A 69-residue minibinder against a DUF192 domain

The starting design was a small, mostly helical binder for a DUF192 domain-containing protein from Alphaproteobacteria. All the structures and effects described here were predicted by computer and assessed at the interface, and none was measured.

Target: MKLPFFVLLLFVSSCLWEQPKQTGMTFEKTQIEILRKNAPTLELTVETAVTDAQRERGLMFRTEMDDNAGMLFDFKTPRQIGMWMANTPMSLDMFFIDDNGVIRAIFEYTVPFSRDVITVNKKMQAVLEMKAGSAKRLNISEGDVVRHPFFNVEK

Starting design: QAMDLEKLQAKIKFIDAVKEATGGSYEAAEELFDKYIEIAEKEPIDFEGVKLDDGSIKVMSEVLLNELQ

Here is the predicted structure of the unmutated complex.
Amino acid sequence: MKLPFFVLLLFVSSCLWEQPKQTGMTFEKTQIEILRKNAPTLELTVETAVTDAQRERGLMFRTEMDDNAGMLFDFKTPRQIGMWMANTPMSLDMFFIDDNGVIRAIFEYTVPFSRDVITVNKKMQAVLEMKAGSAKRLNISEGDVVRHPFFNVEK
Amino acid sequence: QAMDLEKLQAKIKFIDAVKEATGGSYEAAEELFDKYIEIAEKEPIDFEGVKLDDGSIKVMSEVLLNELQ
Repeated sequence: MKLPFFVLLLFVSSCLWEQPKQTGMTFEKTQIEILRKNAPTLELTVETAVTDAQRERGLMFRTEMDDNAGMLFDFKTPRQIGMWMANTPMSLDMFFIDDNGVIRAIFEYTVPFSRDVITVNKKMQAVLEMKAGSAKRLNISEGDVVRHPFFNVEK
Repeated sequence: QAMDLEKLQAKIKFIDAVKEATGGSYEAAEELFDKYIEIAEKEPIDFEGVKLDDGSIKVMSEVLLNELQ
């Protein structure tokens, strides 16, 4: 037995009128290290997105960011992650990171406001976003390792 | 914006369907999707007296989107 589509729409549609899309959301900062194969270890201070709401907001509406700033999206467990540039005016570099902290894919110069889905065909735990051009400027490559308590770190 | 790939794909299909049916903006349809998910997570009530959990709501959203094709 199917639910009528119009009944579902009527139940939810009354909320469209109430609020513009905006938020006073904040993101805690953390230190990360990137162990680069052919360069000294890089230290960065980045914001974290660790709740569903934080990850879904991300860097939306931001028009500027410091050269060495970024946002680290953590999902806590590996899954297939979808990213997009909806409502995002700043071009970015996206670094897909597995549960061992290894950068497995880098997407450079993402298109502002694009609603195309960016993903990798593998389970990842996290994504780091920085200003477009950061991968080249900071010499960050696939295989480099992000060190942070979010990832499985051997001691 | 980052989320589970399946959720993002379902969101895109939902937004496209609402935009087509209503002539509204992406922003309005996105708010509707967020509100639908919020309601379903707090009190999953079916429309004919059967309660749905989060997994059922996700499946229901996908079924509804497929029916718009």

The binder's N-terminus ran as a short strand along target Q80 to W84, held by backbone hydrogen bonds. Its first helix lay against target W84 and V117, while binder D4 and K7 paired with target R79 and E56. Farther along, several binder residues leaned on the target's hydrophobic N-terminal stretch. Each variant was compared with its parent, the best design up to that point.

The first variant was A2N/L5F/A29K/Y36P. Binder A2 had nestled against target F73, F75 and M83, and L5 against Q80, G82 and T119, while the other two had no stable contact. The predicted result was much weaker binding, with no reliable placement on the target. A polar group in a hydrophobic pocket or a proline in the second helix could each be responsible.

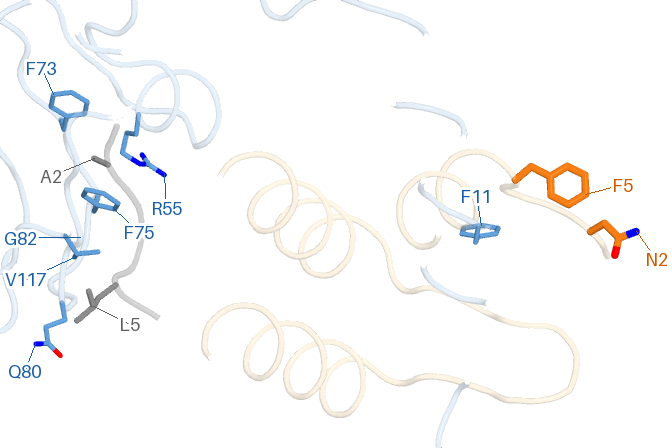
A2N and L5F overlaid on the parent's pose near target F73, F75 and Q80, with old side chains gray, new ones orange and target residues blue. The close-ups each come from a single predicted structure, whose polar contacts are dashed; a bond that most other predictions lack is treated as absent in the text.

D4E/E30R lengthened the acid paired with target R79 and reversed a charge that only grazed target M60 and N87. Against the parent, the computed outcome was strongly positive, and both mutations were carried forward. E4 kept the salt bridge, and R30 found no steady partner. The binder shifted, bringing its K11 to target E56, I15 to W84 and D16 to R115, while its Y26 left R115. This reseating of the first helix may explain the gain, though neither mutation was tested alone.

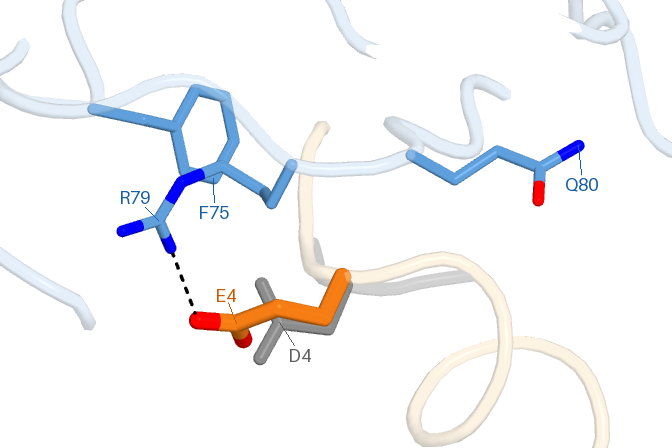
D4E beside target F75, R79 and Q80.

E4Q/L5N/D16N/L32M neutralized the acids facing target R79 and R115, replaced the leucine on target G82 and T119, and changed a residue now clear of the target. The binder bearing it fell far below the parent in the prediction and had no dependable pose. Removing salt bridges and hydrophobic packing together probably left too little to hold it.

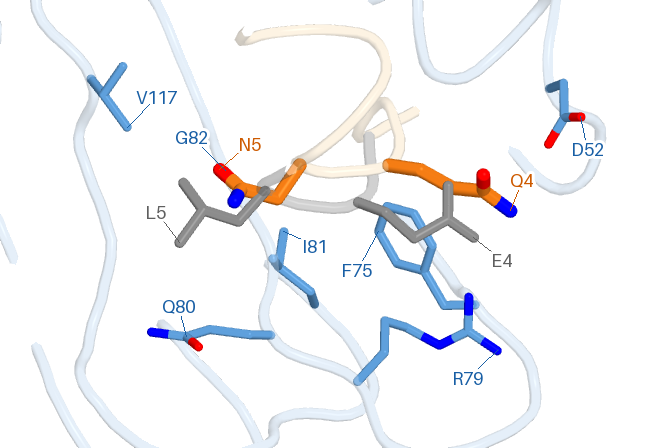
L5N and E4Q overlaid on the parent's pose near target R79, Q80 and G82.

In Q1E/I37V, binder I37 had hardly any contact, but Q1 had hydrogen-bonded to the backbone of target R55, E56, L59 and W84, and to E129. The pair greatly weakened predicted binding. In a shifted pose, E1 kept its bonding to W84, lost the other hydrogen bonds and sat close to target E56. An acid seems poorly suited to a site already flanked by acids.

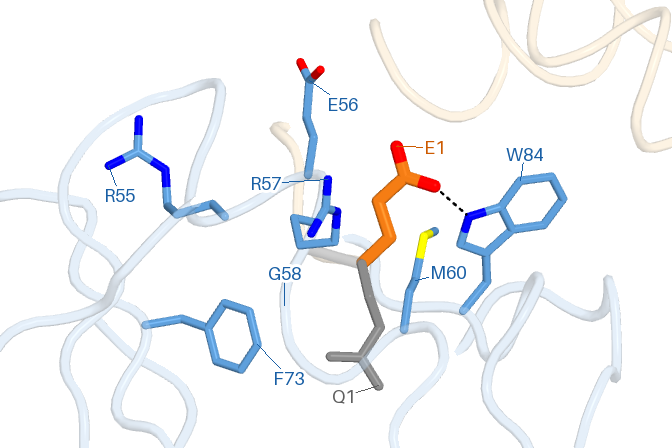
Q1E among target R55, E56, M60 and W84.

Q1K/D16T put a positive charge in that same network and replaced the binder's partner for target R115. In sum, it was a predicted setback. K1 formed a salt bridge with target E129 but lost the bonds to R55 and L59, and T16 had no stable contact. The new ion pair apparently did not cover these losses.

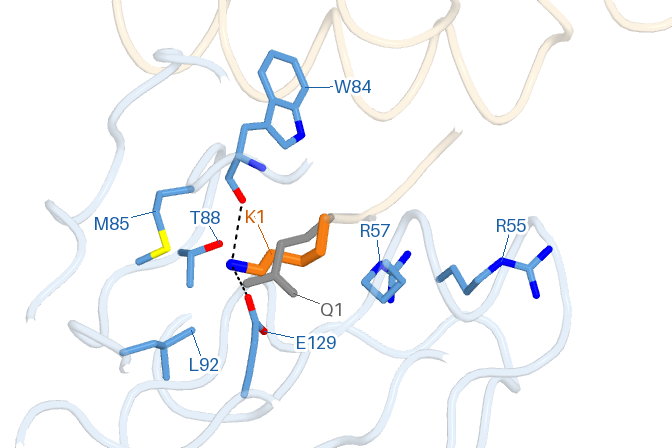
Q1K near target R55, W84, T88 and E129.

F14L/I15D changed neighbors on the first helix, where F14 made no lasting contact and I15 rested on target W84. It yielded a looser binder in the model. D15 only brushed target R115, and as the pose moved, binder L5 and L8 lost some packing despite new contacts elsewhere. A carboxylate is probably a poor cover for a tryptophan ring.

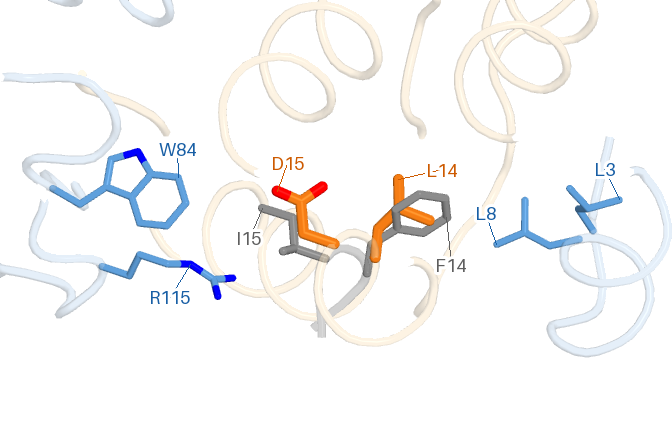
I15D and F14L with target W84 and R115.

I15W/L32I enlarged that same residue on target W84, alongside a change away from the interface. The likely result was much looser binding. W15 lay against target R115 instead, and binder Q1 also lost its packing on W84. With the aspartate result, this suggests that position 15 favors a medium-sized aliphatic group.

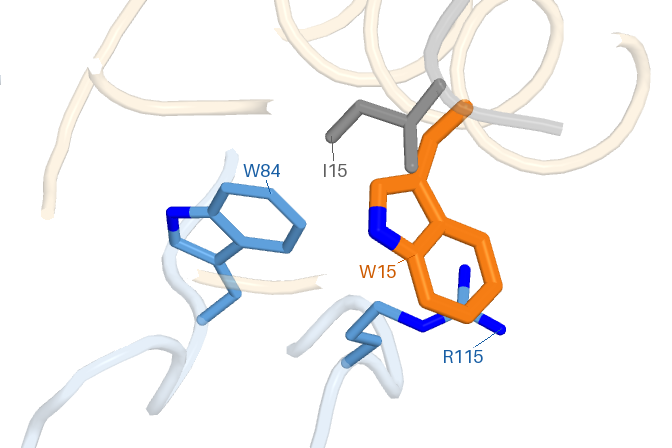
I15W with target W84 and R115.

I45F/V59I altered a strand residue without stable target contact and a third-helix valine that touched target M60. The computed comparison was positive, and this became the parent. I59 reached target E56 as well as M60, and in the adjusted pose binder M3 gained target W84 while K7 lost its salt bridge. The extra methyl group plausibly filled space at the interface, although F45 may have helped through the fold.

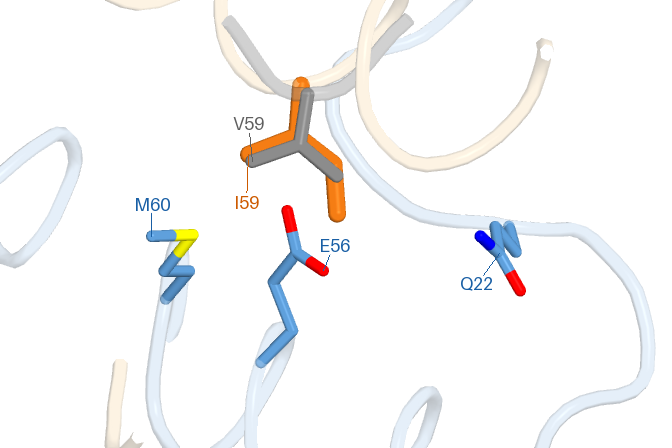
V59I near target Q22, E56 and M60.

L5F/I15F/K58R/N66D placed aromatics where the binder had met target G82 and T119 (L5) and W84 (I15). K58 had no steady partner, and N66 had hydrogen-bonded to target N87. This binder was predicted to perform far worse than the parent, and could not be placed with confidence. Bulk at position 15 would echo the tryptophan result, but the causes cannot be separated.

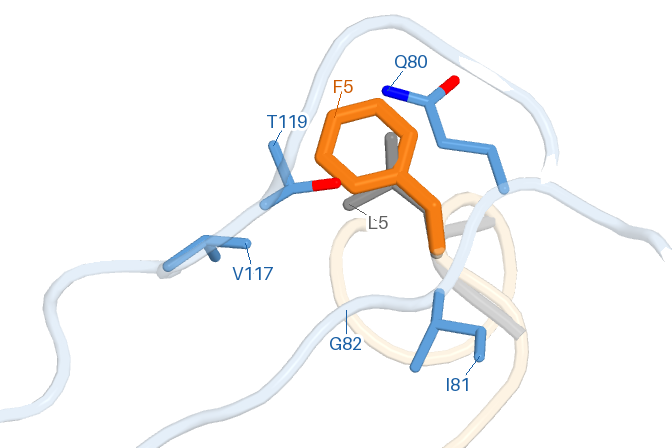
L5F near target Q80, G82, V117 and T119.

A2V/I12E/R30E/E62M involved the alanine against target F73, F75 and M83, an isoleucine on W84, an arginine without stable contact and a glutamate on F61. It sharply weakened modelled binding. V2 kept the alanine's contacts and E12 still lay on W84, but M62 left F61 and the pose shifted. Binder K11 and S56 lost their links to target E56, though K7 regained one. Crowding at position 2 and a charge against the tryptophan are both plausible costs.

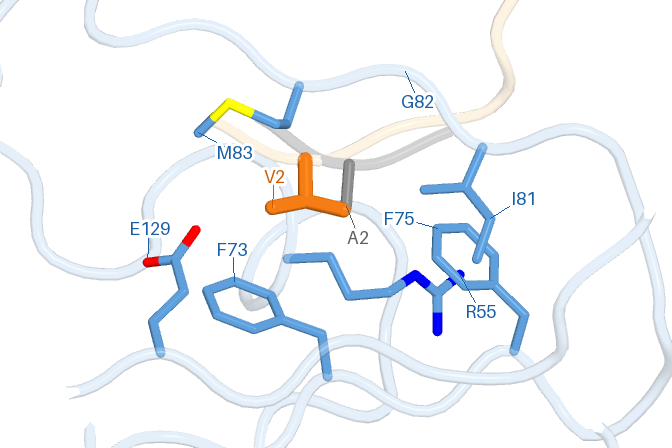
A2V against target F73, F75 and M83.

E4K/L5F reversed the charge paired with target R79 and enlarged the adjacent leucine on Q80, G82 and T119. The prediction amounted to a large setback, with no credible pose. A lysine facing an arginine is an obvious suspect, although F5 came with it.

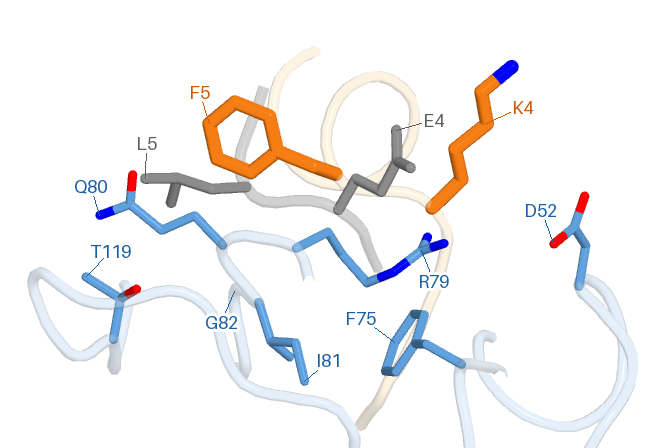
L5F and E4K overlaid on the parent's pose near target R79, Q80 and T119.

K11E/K58R reversed the lysine paired with target E56 and swapped another that had no stable contact. It gave a binder expected to hold less tightly. Neither new residue engaged the target. Binder K7 took over the salt bridge, but S56 lost its bond to target E56 and I59 came off M60. An acid near E56 may have unsettled that patch.

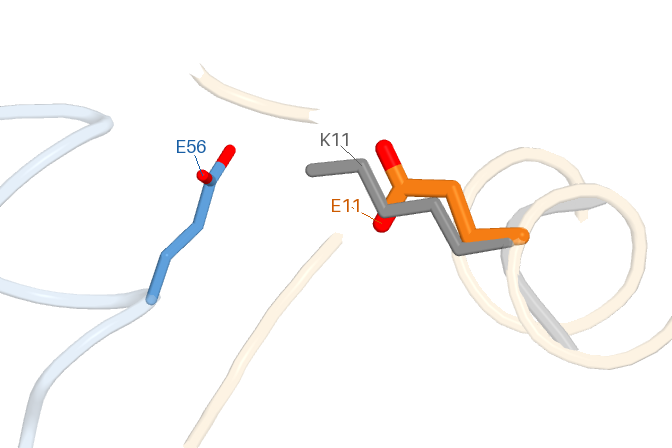
K11E and target E56.

K11M/K35E/K58E/S61A replaced the same partner of target E56 with a neutral residue and changed three positions lacking stable contacts. By the prediction it probably bound more tightly, and all four mutations were kept. M11 only skimmed target E56 and W84, and binder K7 again supplied the salt bridge. Binder E58 settled against target K21, while I59 packed on R57 and E62 paired with it. K11 was evidently dispensable, and the gain may have come from the third helix meeting these basic residues.

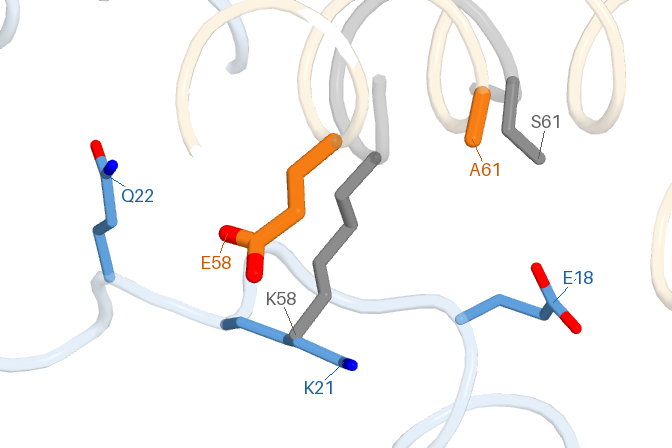
K58E and S61A near target E18, K21 and Q22.

L5F/E67I changed the leucine on target Q80, G82 and T119 and a glutamate salt-bridged to R115. The computed outcome was about flat, so the parent stayed. F5 kept the leucine's contacts and added target V117, while I67 touched R115 without the ion pair. A gain and a loss may have cancelled. Either way, phenylalanine could fit here, so it is unlikely to explain the earlier lost poses by itself.

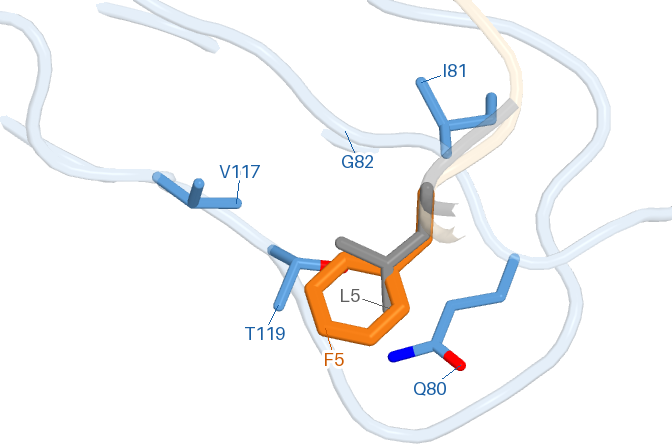
L5F against target Q80, G82, V117 and T119.

A2E/M3Y/D16N/V63A changed the alanine in the target's F73 pocket, the methionine on E56, the acid paired with R115 and a valine on W84, A86 and R115. This binder underperformed the parent in the model. Y3 gained hydrogen bonds to target E56 and W84, but E2 approached the like charge of E129, N16 lost R115, and A63 traded its packing for a backbone bond to N87. The third helix also let go of target R57. These losses seem to have outweighed the new bonds.

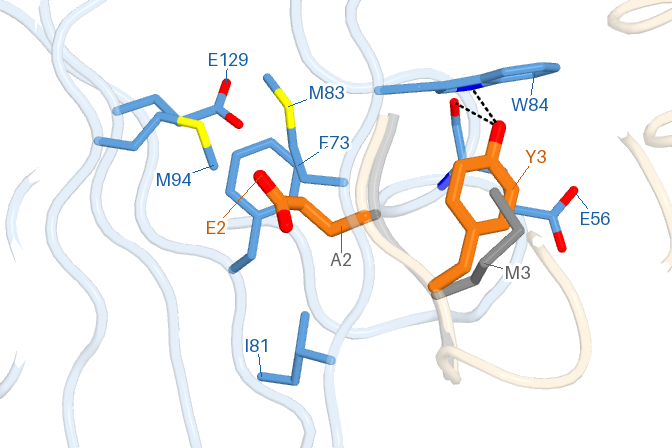
A2E and M3Y among target E56, F73, W84 and E129.

In E4Y/Y26N/L65V/Q69E, only E4 had a firm contact, its salt bridge to target R79, while Y26 grazed target W17. The set weakened predicted binding. Y4 lay against R79 without the charge pairing, and binder E69 and D53 came near target E18 and E56, respectively. Lost attraction and added repulsion probably both contributed.

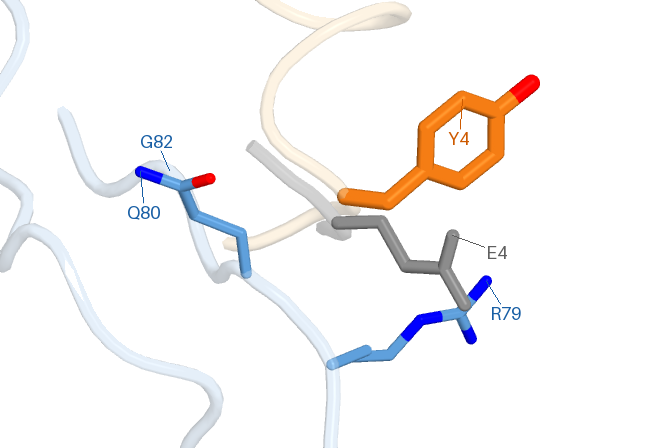
E4Y beside target R79, Q80 and G82.

I59A/N66Y shortened the isoleucine on target E56, R57 and M60 and replaced the hydrogen-bond partner of N87. Overall, it was a large computed setback. A59 lost contact, and Y66 lay on target F113 instead. Binder S56 also lost target E56, and E62 lost R57 and F61. This fits the idea that bulk at position 59 helps seat the third helix.

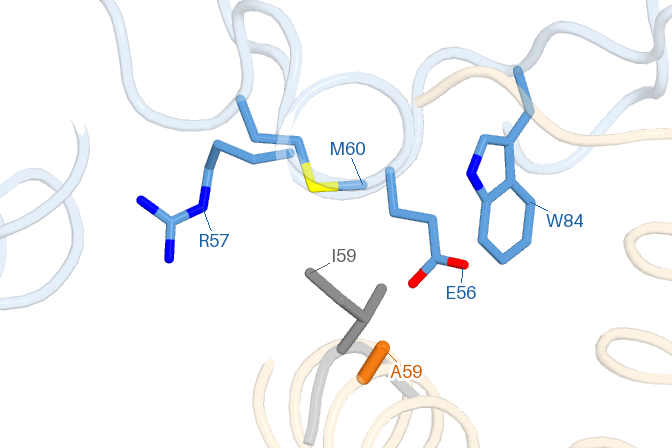
I59A near target E56, R57 and M60.

Q1Y/E62Q replaced the hydrogen-bonding N-terminal glutamine and neutralized the partner of target R57. It produced a far looser binder in the prediction. Y1 packed on target E56, M60 and W84 but kept only the backbone bond to W84. Q62 stayed on target F61 without the salt bridge, and binder I59 lost R57. Packing apparently could not stand in for these polar links.

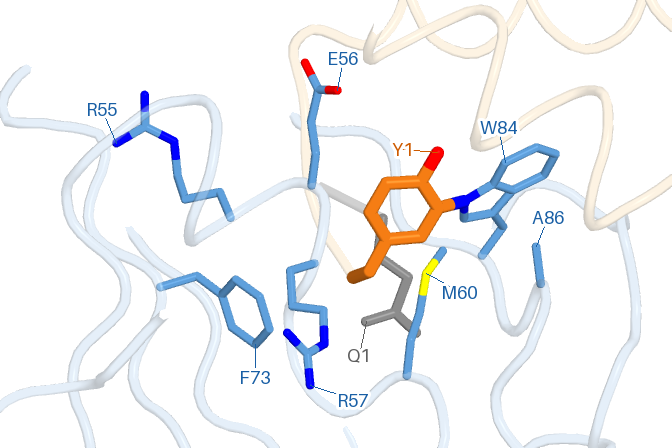
Q1Y among target R55, E56, M60 and W84.

The best design carried D4E/K11M/E30R/K35E/I45F/K58E/V59I/S61A. It was predicted to bind far better than the start, with a confidently modelled interface.

Final design: QAMELEKLQAMIKFIDAVKEATGGSYEAARELFDEYIEIAEKEPFDFEGVKLDDGSIEIMAEVLLNELQ

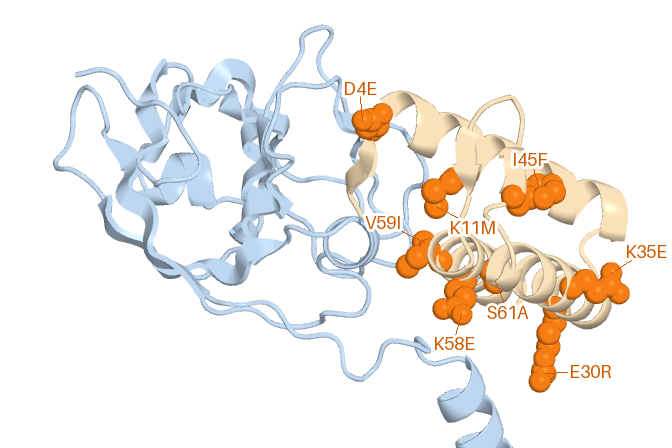
The final complex, with the target pale blue, the binder pale orange and side chains that differ from the start as orange spheres.

The predictions favor a binder that threads its N-terminal strand along target Q80 to W84. Glutamine suited position 1, since every replacement lost the bonds to target R55 and L59, and alanine suited position 2, against target F73, F75 and M83. Position 5 took leucine or, in one setting, phenylalanine. Target W84 was best covered by aliphatic side chains at binder 8, 12, 15 and 63, and target M60 by isoleucine at 59.

Around that core, the models favor complementary charges: binder E4 for target R79, D16 and E67 for R115, E62 for R57, E58 near K21, and K7 for E56. They argue against acids near target E56, E129 or W84, aromatics at binder 1 or 15, a shortened residue at 59, and loss of the acids at 4, 16 or 62. Because mutations always came in groups, each of these preferences remains an inference.